# Minibinder replacements against a Pseudomonas aeruginosa TolC family protein

The target was a TolC family protein from Pseudomonas aeruginosa: TSRCSKASNAPTRSATPWPALFEGFERTYQVRNALARREASEAELADTEQQVSLEVWSNYQSLSVETRSLARTRELVEQSRQSLEVVQGRYRSGVGSMIELLNALTAYASAEDQHIRALGNWQTSRLRLAASLGRLGFWSLR

The starting design was a 75-residue minibinder: MSFDDILSNSGGSYGLNMMAKMVLIQILEIFKDEKNPSDEERKFLKKMIKEIKKAKSDSEALRILMRYIKEYMSQ

The two are predicted to dock like this:
């Protein structure tokens, strides 16, 4: 019987037919090698999907943290604004000091800066979550 | 979508524990509507979004999301 002419880089094409037993061993060996390569590829794919799944979980938790930070800094801005209004009123009435007013202005500016940074962090967290969901392969991996 | 828009959509003072949920829903709606999913993928996303919308907290929404991800990867 003729051997399969598939190139396995075997160096010889003998004029005598291979015994059926040798063909059986070669075919079994080739099947086992193919199965091993498939299992390795499937394991790599499963590992990658697990890593992206953990990334989605982590990014979602980070989004929750950044949302609380954004809410906290928003509250800080409001509290600092109200304090500044009180201090401004005291200063205008002649019962407050310039140092007190400067400190309130500085606190308000600092609160606004913290809030702007928290907003950026929050938006970055949204983009990371979207990116990890996209990498998970609902669409982009097909 | 701004933080204020999401907060007002999640019900005011109780919305902080549902803000990540609302962002997640918006991301998934984009995938459903703008990434040209197959009919089967669209059904999967619709079902997941519907259940996530019922969640009463960000933690519950995450648990639902991770269950659907596990189901998707097992196919």

Its first helix sat against target Leu70, Ala71, Arg74 and Trp122. The second ran past target Tyr60, Leu63 and Leu133, the third covered target Phe138 and Trp139, and the fourth stretched from target Tyr60 and Trp57 to Phe138.

Every structure and every gain, loss or tie described here was a computational estimate, not a measurement. Each round modified the running best and was compared with it; replacements were carried forward only where stated.

1. Ala61Ser/Ile69Met changed an alanine grazing target Tyr60 and an isoleucine resting on target Leu136 and Phe138. The variant was predicted to bind worse. Ser61 hydrogen-bonded to target Tyr60 and Met69 additionally reached target Ser53 and Val56, so the added contacts did not explain the loss.

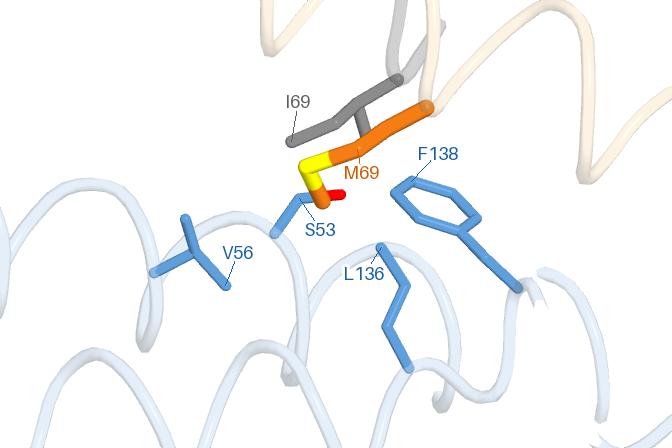
Ile69Met near target Ser53, Val56, Leu136 and Phe138, with the old side chain gray, the new orange and target residues blue. Dashes in these pictures mark polar contacts in a single prediction; some don't hold up in repeat predictions, and the text doesn't count them.

2. Asp4Glu/Leu65Tyr altered the salt-bridge partner of target Arg74 and a leucine brushing target Val56 and Leu133. The pair was predicted to be very damaging. No reliable binding arrangement emerged; tyrosine may have been too bulky for that nonpolar spot.

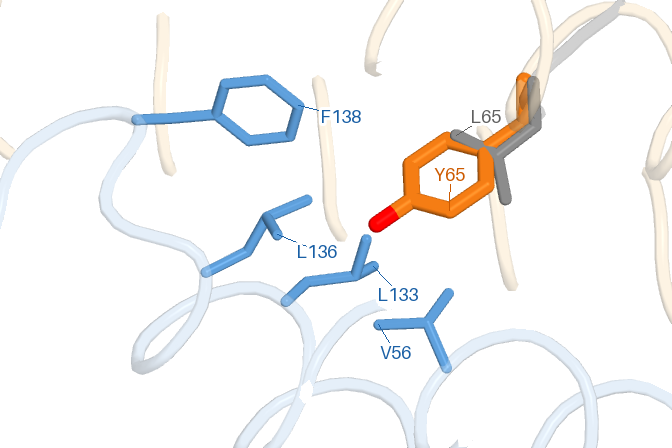
Leu65Tyr, overlaid on the earlier pose, near target Val56 and Leu133.

3. Leu16Ile/Leu24Phe replaced leucines lying against target Ala71 and Tyr60, respectively. The modelled interface deteriorated sharply. Ile16 made only glancing contact, and Phe24 also reached target Leu129. The binder shifted and lost its Lys21 backbone hydrogen bond to target Tyr60, perhaps to accommodate the ring.

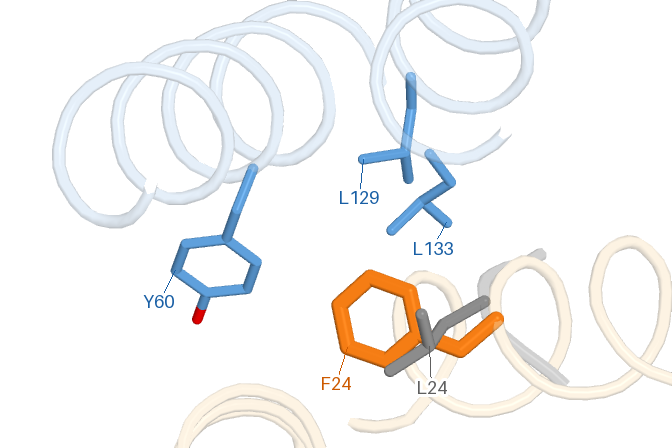
Leu24Phe beside target Tyr60, Leu129 and Leu133.

4. Leu7Phe/Ile69Phe put rings at a position skimming target Arg74 and another contacting target Leu136 and Phe138. Predicted binding was far worse. The complex could not be modelled with confidence, and either ring might have caused crowding.

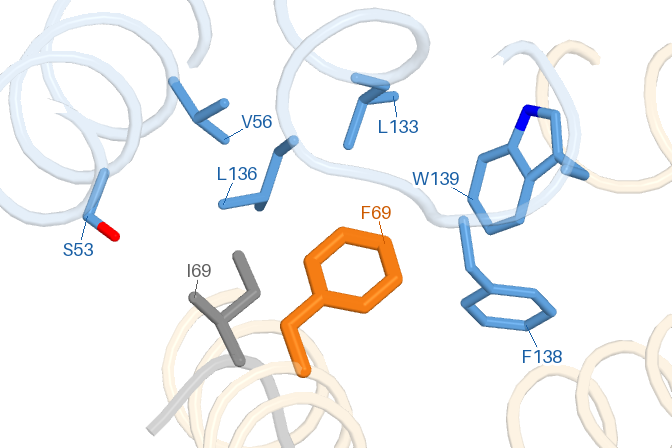
Ile69Phe among target Val56, Leu133, Leu136 and Phe138.

5. Ala20Pro/Leu62Arg changed residues flanking target Tyr60: Ala20 also touched target Leu63, and Leu62 touched target Trp57 and Gln61. This was predicted to be very harmful, leaving no dependable pose. Proline may have distorted the helix, or arginine may have suited the aromatic surface poorly.

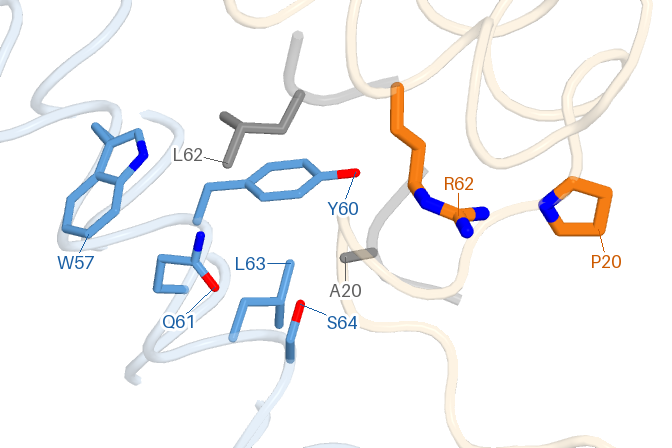
Ala20Pro/Leu62Arg, overlaid on the earlier pose, near target Trp57, Tyr60 and Leu63.

6. Glu41Asp/Met73Leu shortened side chains resting on target Trp139 and Glu49, respectively. The design was predicted to bind much worse. Its placement became uncertain, so no particular lost contact could be blamed.

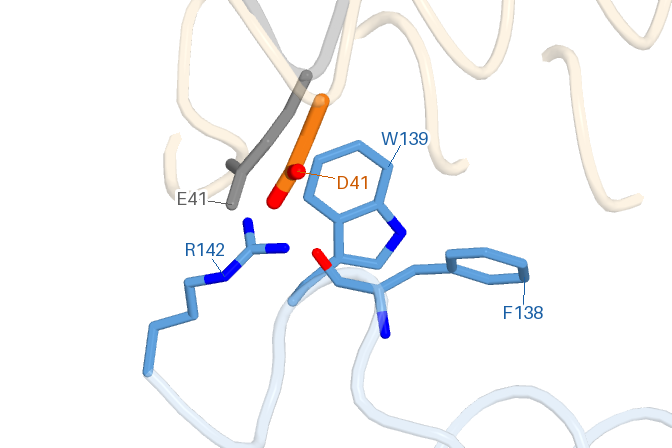
Glu41Asp, overlaid on the earlier pose, near target Phe138, Trp139 and Arg142.

7. In Phe3Ile/Val23Leu, the phenylalanine had covered target Leu70, Ala71 and Trp122, and the valine target Leu63 and Arg126. The modelled interface deteriorated greatly. Ile3 lost target Ala71, while Leu23 traded target Arg126 for Trp122. Binder Ile6 left that tryptophan, suggesting disturbed packing around it.

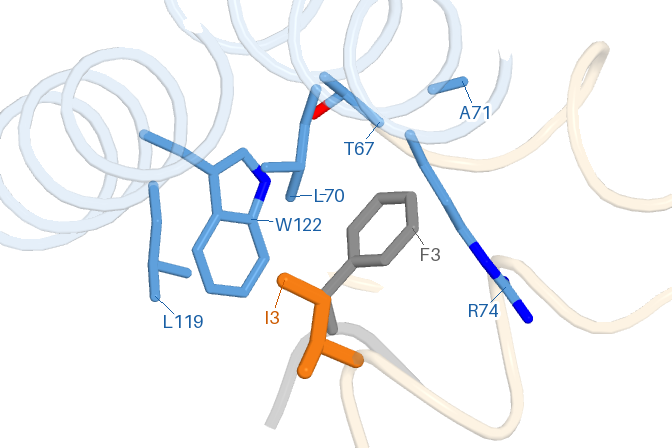
Phe3Ile beside target Leu70, Ala71 and Trp122.

8. Asn17Asp/Tyr72Lys changed a loop residue with no stable target contact and a tyrosine that lay on target Gly137 and Phe138, hydrogen-bonding to the glycine's backbone. The variant was predicted to bind better and became the running best. Asp17 formed a salt bridge with target Arg68, while Lys72 still leaned on target Phe138. The charge pair was a plausible cause, though neither replacement was tried alone.

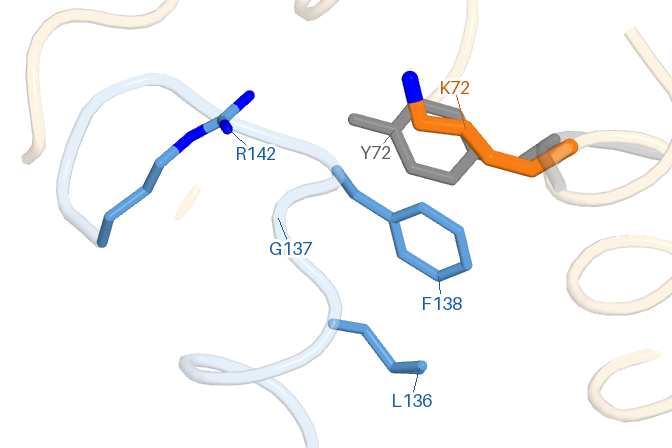
Tyr72Lys near target Gly137, Phe138 and Arg142.

9. Asp4Glu/Val23Met lengthened the partner of target Arg74 and the valine against target Leu63 and Arg126. The combination was predicted to be harmful. Met23 kept its contacts and added target Trp122, but Glu4 no longer formed the salt bridge. A matching charge was apparently insufficient without matching geometry.

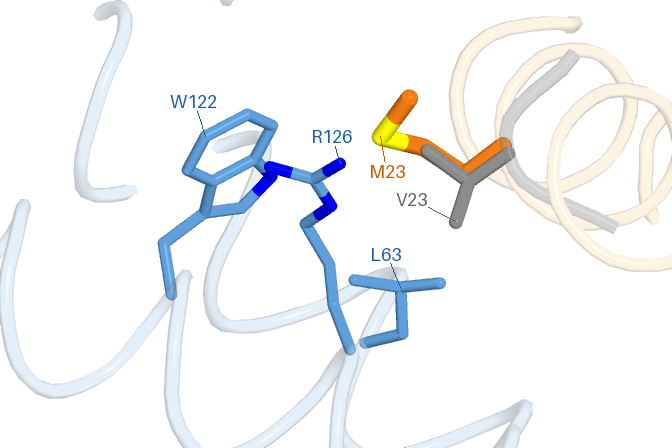
Val23Met among target Leu63, Trp122 and Arg126.

10. Phe44Leu/Met73Leu replaced residues contacting target Phe138 and Glu49, respectively. The changes were predicted to be tolerated, without gain. Both leucines retained those contacts. This made Glu41Asp the likelier cause in round 6, although the running best had since changed.

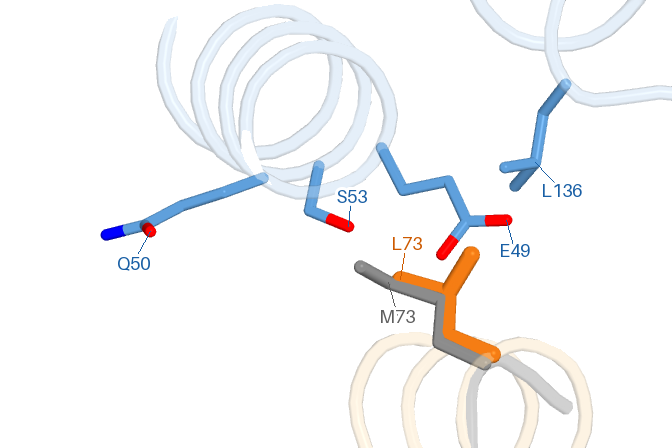
Met73Leu near target Glu49, Gln50 and Ser53.

11. Met1Gln/Val23Ala altered the first residue, whose backbone hydrogen-bonded to target Arg126, and the valine touching target Leu63 and Arg126. Predicted binding worsened. Gln1 lost the hydrogen bond and Ala23 only grazed target Leu63, probably being too small to fill the space.

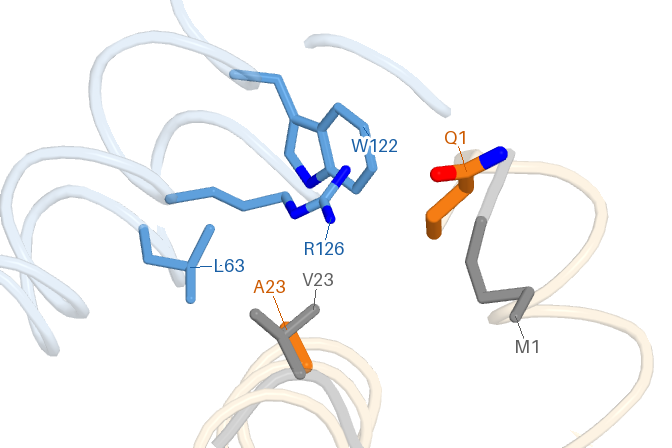
Met1Gln/Val23Ala near target Leu63, Trp122 and Arg126.

12. Ile27Phe/Met66Tyr replaced an isoleucine nestled against target Leu129, Ala130 and Leu133 and a methionine on target Ser53 and Trp57. The pair was predicted to be severely damaging. No trustworthy complex was obtained, possibly because rigid rings could not fit where aliphatic chains had.

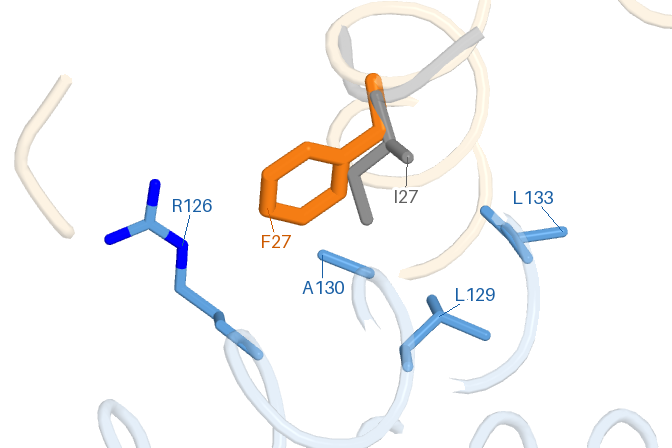
Ile27Phe, near target Leu129, Ala130 and Leu133.

13. Glu41Asp/Tyr68Arg changed a glutamate that now touched target Phe138 and Trp139 and hydrogen-bonded to the target Ser140 backbone, plus a tyrosine without lasting target contact. The modelled interface deteriorated markedly. Asp41 merely brushed target Ser140, Arg68 found no partner, and the binder shifted, losing contacts along its first helix. As in round 6, aspartate may have been too short.

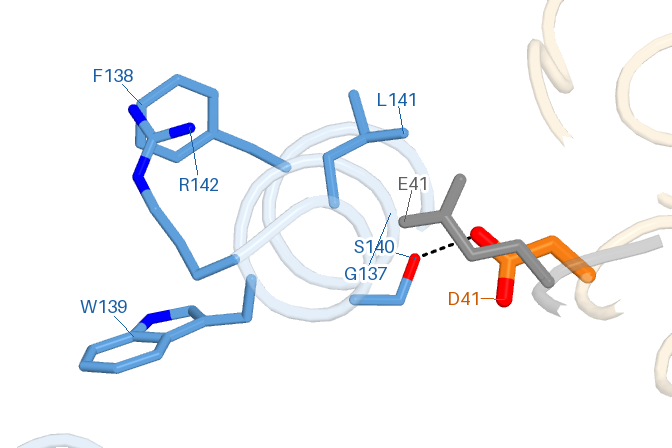
Glu41Asp beside target Phe138, Trp139 and Ser140.

14. Met19Asn/Phe31Asn made polar a residue on target Thr67 and another spanning target Leu133, Gly134, Trp139 and Leu141. The replacements were predicted to be harmless, with no advantage. Asn19 hardly met target Thr67, Asn31 kept only target Trp139, and the binder moved, releasing its Phe3 contacts. New packing by binder Tyr14 and Met73 may have compensated.

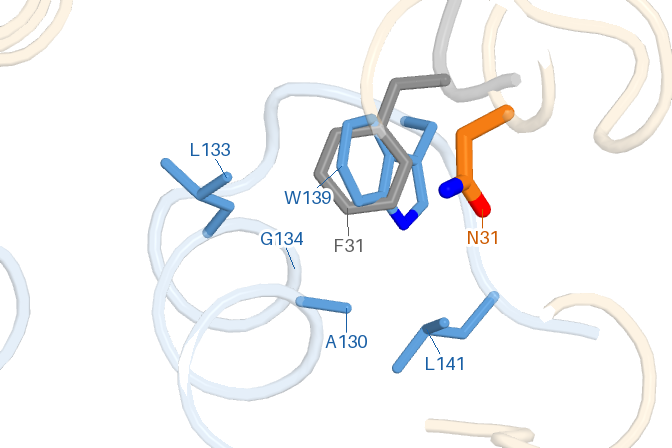
Phe31Asn near target Leu133, Gly134, Trp139 and Leu141.

15. Met1Asp/Pro37Val changed the residue whose backbone bonded to target Arg126 and a loop proline skimming target Trp139 and Ser140. This was predicted to be advantageous and became the running best. Neither new residue held a target contact, though binder Leu65 settled onto target Leu133. The contacts offered no clear explanation for the gain.

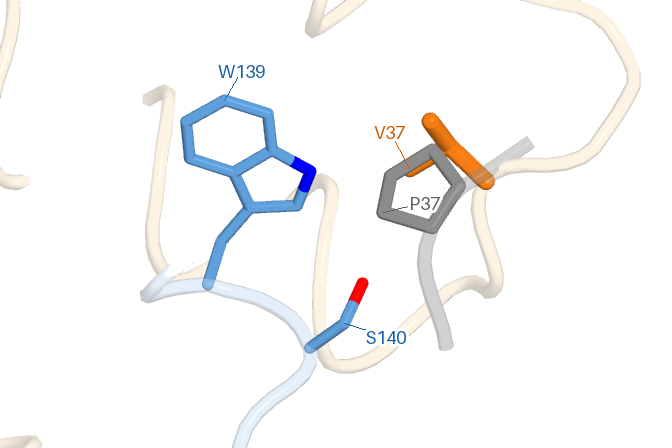
Pro37Val near target Trp139 and Ser140.

16. Val23Tyr/Lys72Ile replaced the valine on target Leu63 and Arg126 and a lysine that now lay along target Phe138 and Trp139, hydrogen-bonding to the target Leu141 backbone. The variant was predicted to bind worse. Tyr23 exchanged target Arg126 for Trp122, and Ile72 could not supply the hydrogen bond. Either change might have been responsible.

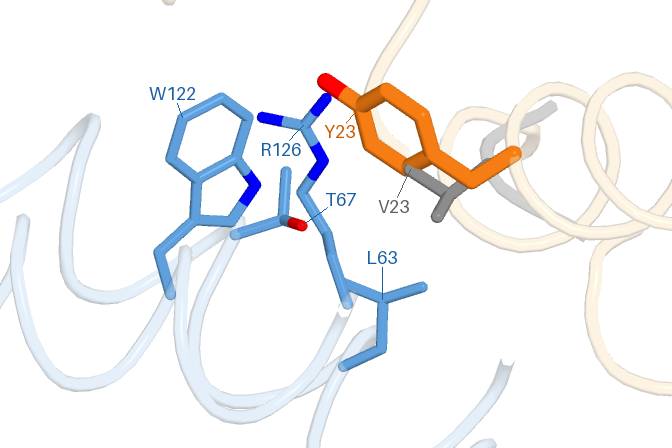
Val23Tyr among target Leu63, Trp122 and Arg126.

17. Phe31Leu/Asp58Val altered the ring on target Leu133, Gly134 and Trp139 and an aspartate that contacted target Tyr60, including through a backbone hydrogen bond. Predicted binding fell steeply, and no convincing pose remained. Since position 31 had accepted asparagine, suspicion fell more on Asp58Val.

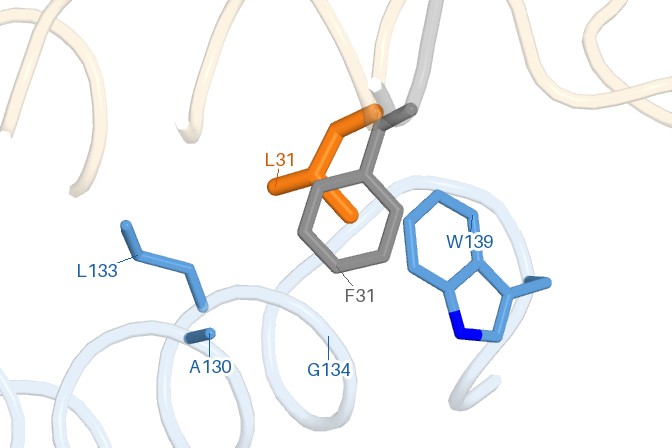
Phe31Leu near target Leu133, Gly134 and Trp139.

18. Met19Asp/Phe44Ile changed residues resting on target Thr67 and on target Phe138 and Trp139, respectively. The modelled interface was about as good as before. Both new residues made only marginal contact, and the binder shifted, losing the Asp4 salt bridge and some Phe3 packing. New contacts, including binder Met18 on target Trp122, perhaps offset this.

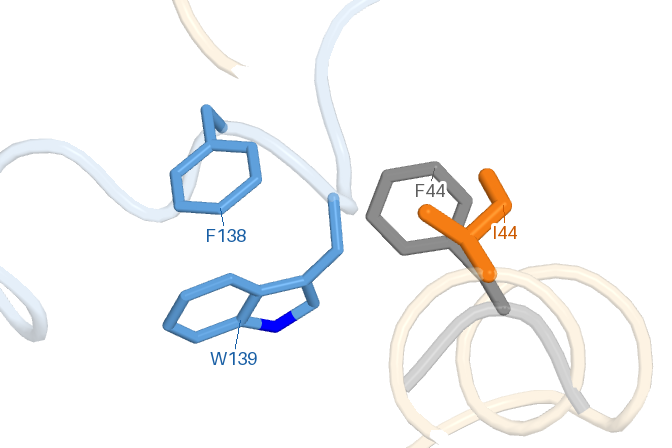
Phe44Ile beside target Phe138 and Trp139.

The overall best came from round 15 and carried Met1Asp/Asn17Asp/Pro37Val/Tyr72Lys. It had a confidently modelled interface and was predicted to bind better than the start.

Final sequence: DSFDDILSNSGGSYGLDMMAKMVLIQILEIFKDEKNVSDEERKFLKKMIKEIKKAKSDSEALRILMRYIKEKMSQ

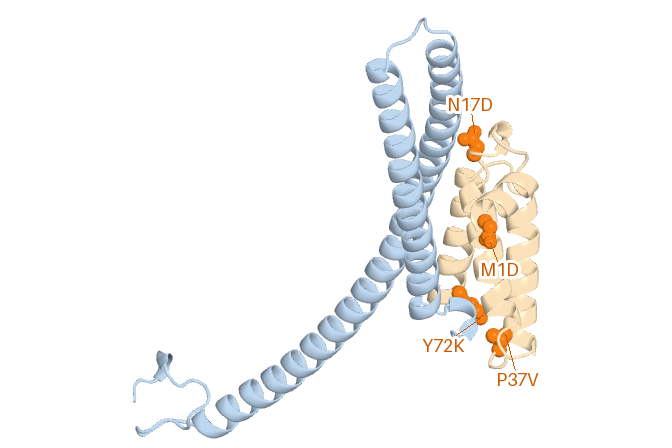
The final complex, with the target pale blue, the binder pale orange and side chains differing from the start as orange spheres.

The predictions favored a closely fitted nonpolar core, although paired replacements left individual contributions uncertain. Binder Ala20, Leu24 and Leu62 surrounded target Tyr60, Ile27 met target Leu129 and Ala130, Met66 covered target Trp57, and Leu65 and Ile69 lay against target Phe138. Binder Val23 seemed the right size for target Leu63, since every variant with a larger or smaller residue there fared worse.

Around that core, the predictions favored binder Asp17 opposite target Arg68, Asp58 beside target Tyr60, and the long polar chains of Glu41 and Lys72 near target Phe138 and Trp139. Binder Phe3 on target Trp122 and Asp4 opposite target Arg74 were preferred to the alternatives tried, though shifted poses could do without those contacts. Binder positions 19, 31, 44 and 73 appeared more forgiving. The predictions argued against new aromatic rings at binder positions 24, 27, 65, 66 and 69, proline at 20 combined with arginine at 62, and swapping aspartate and glutamate at 4 or 41.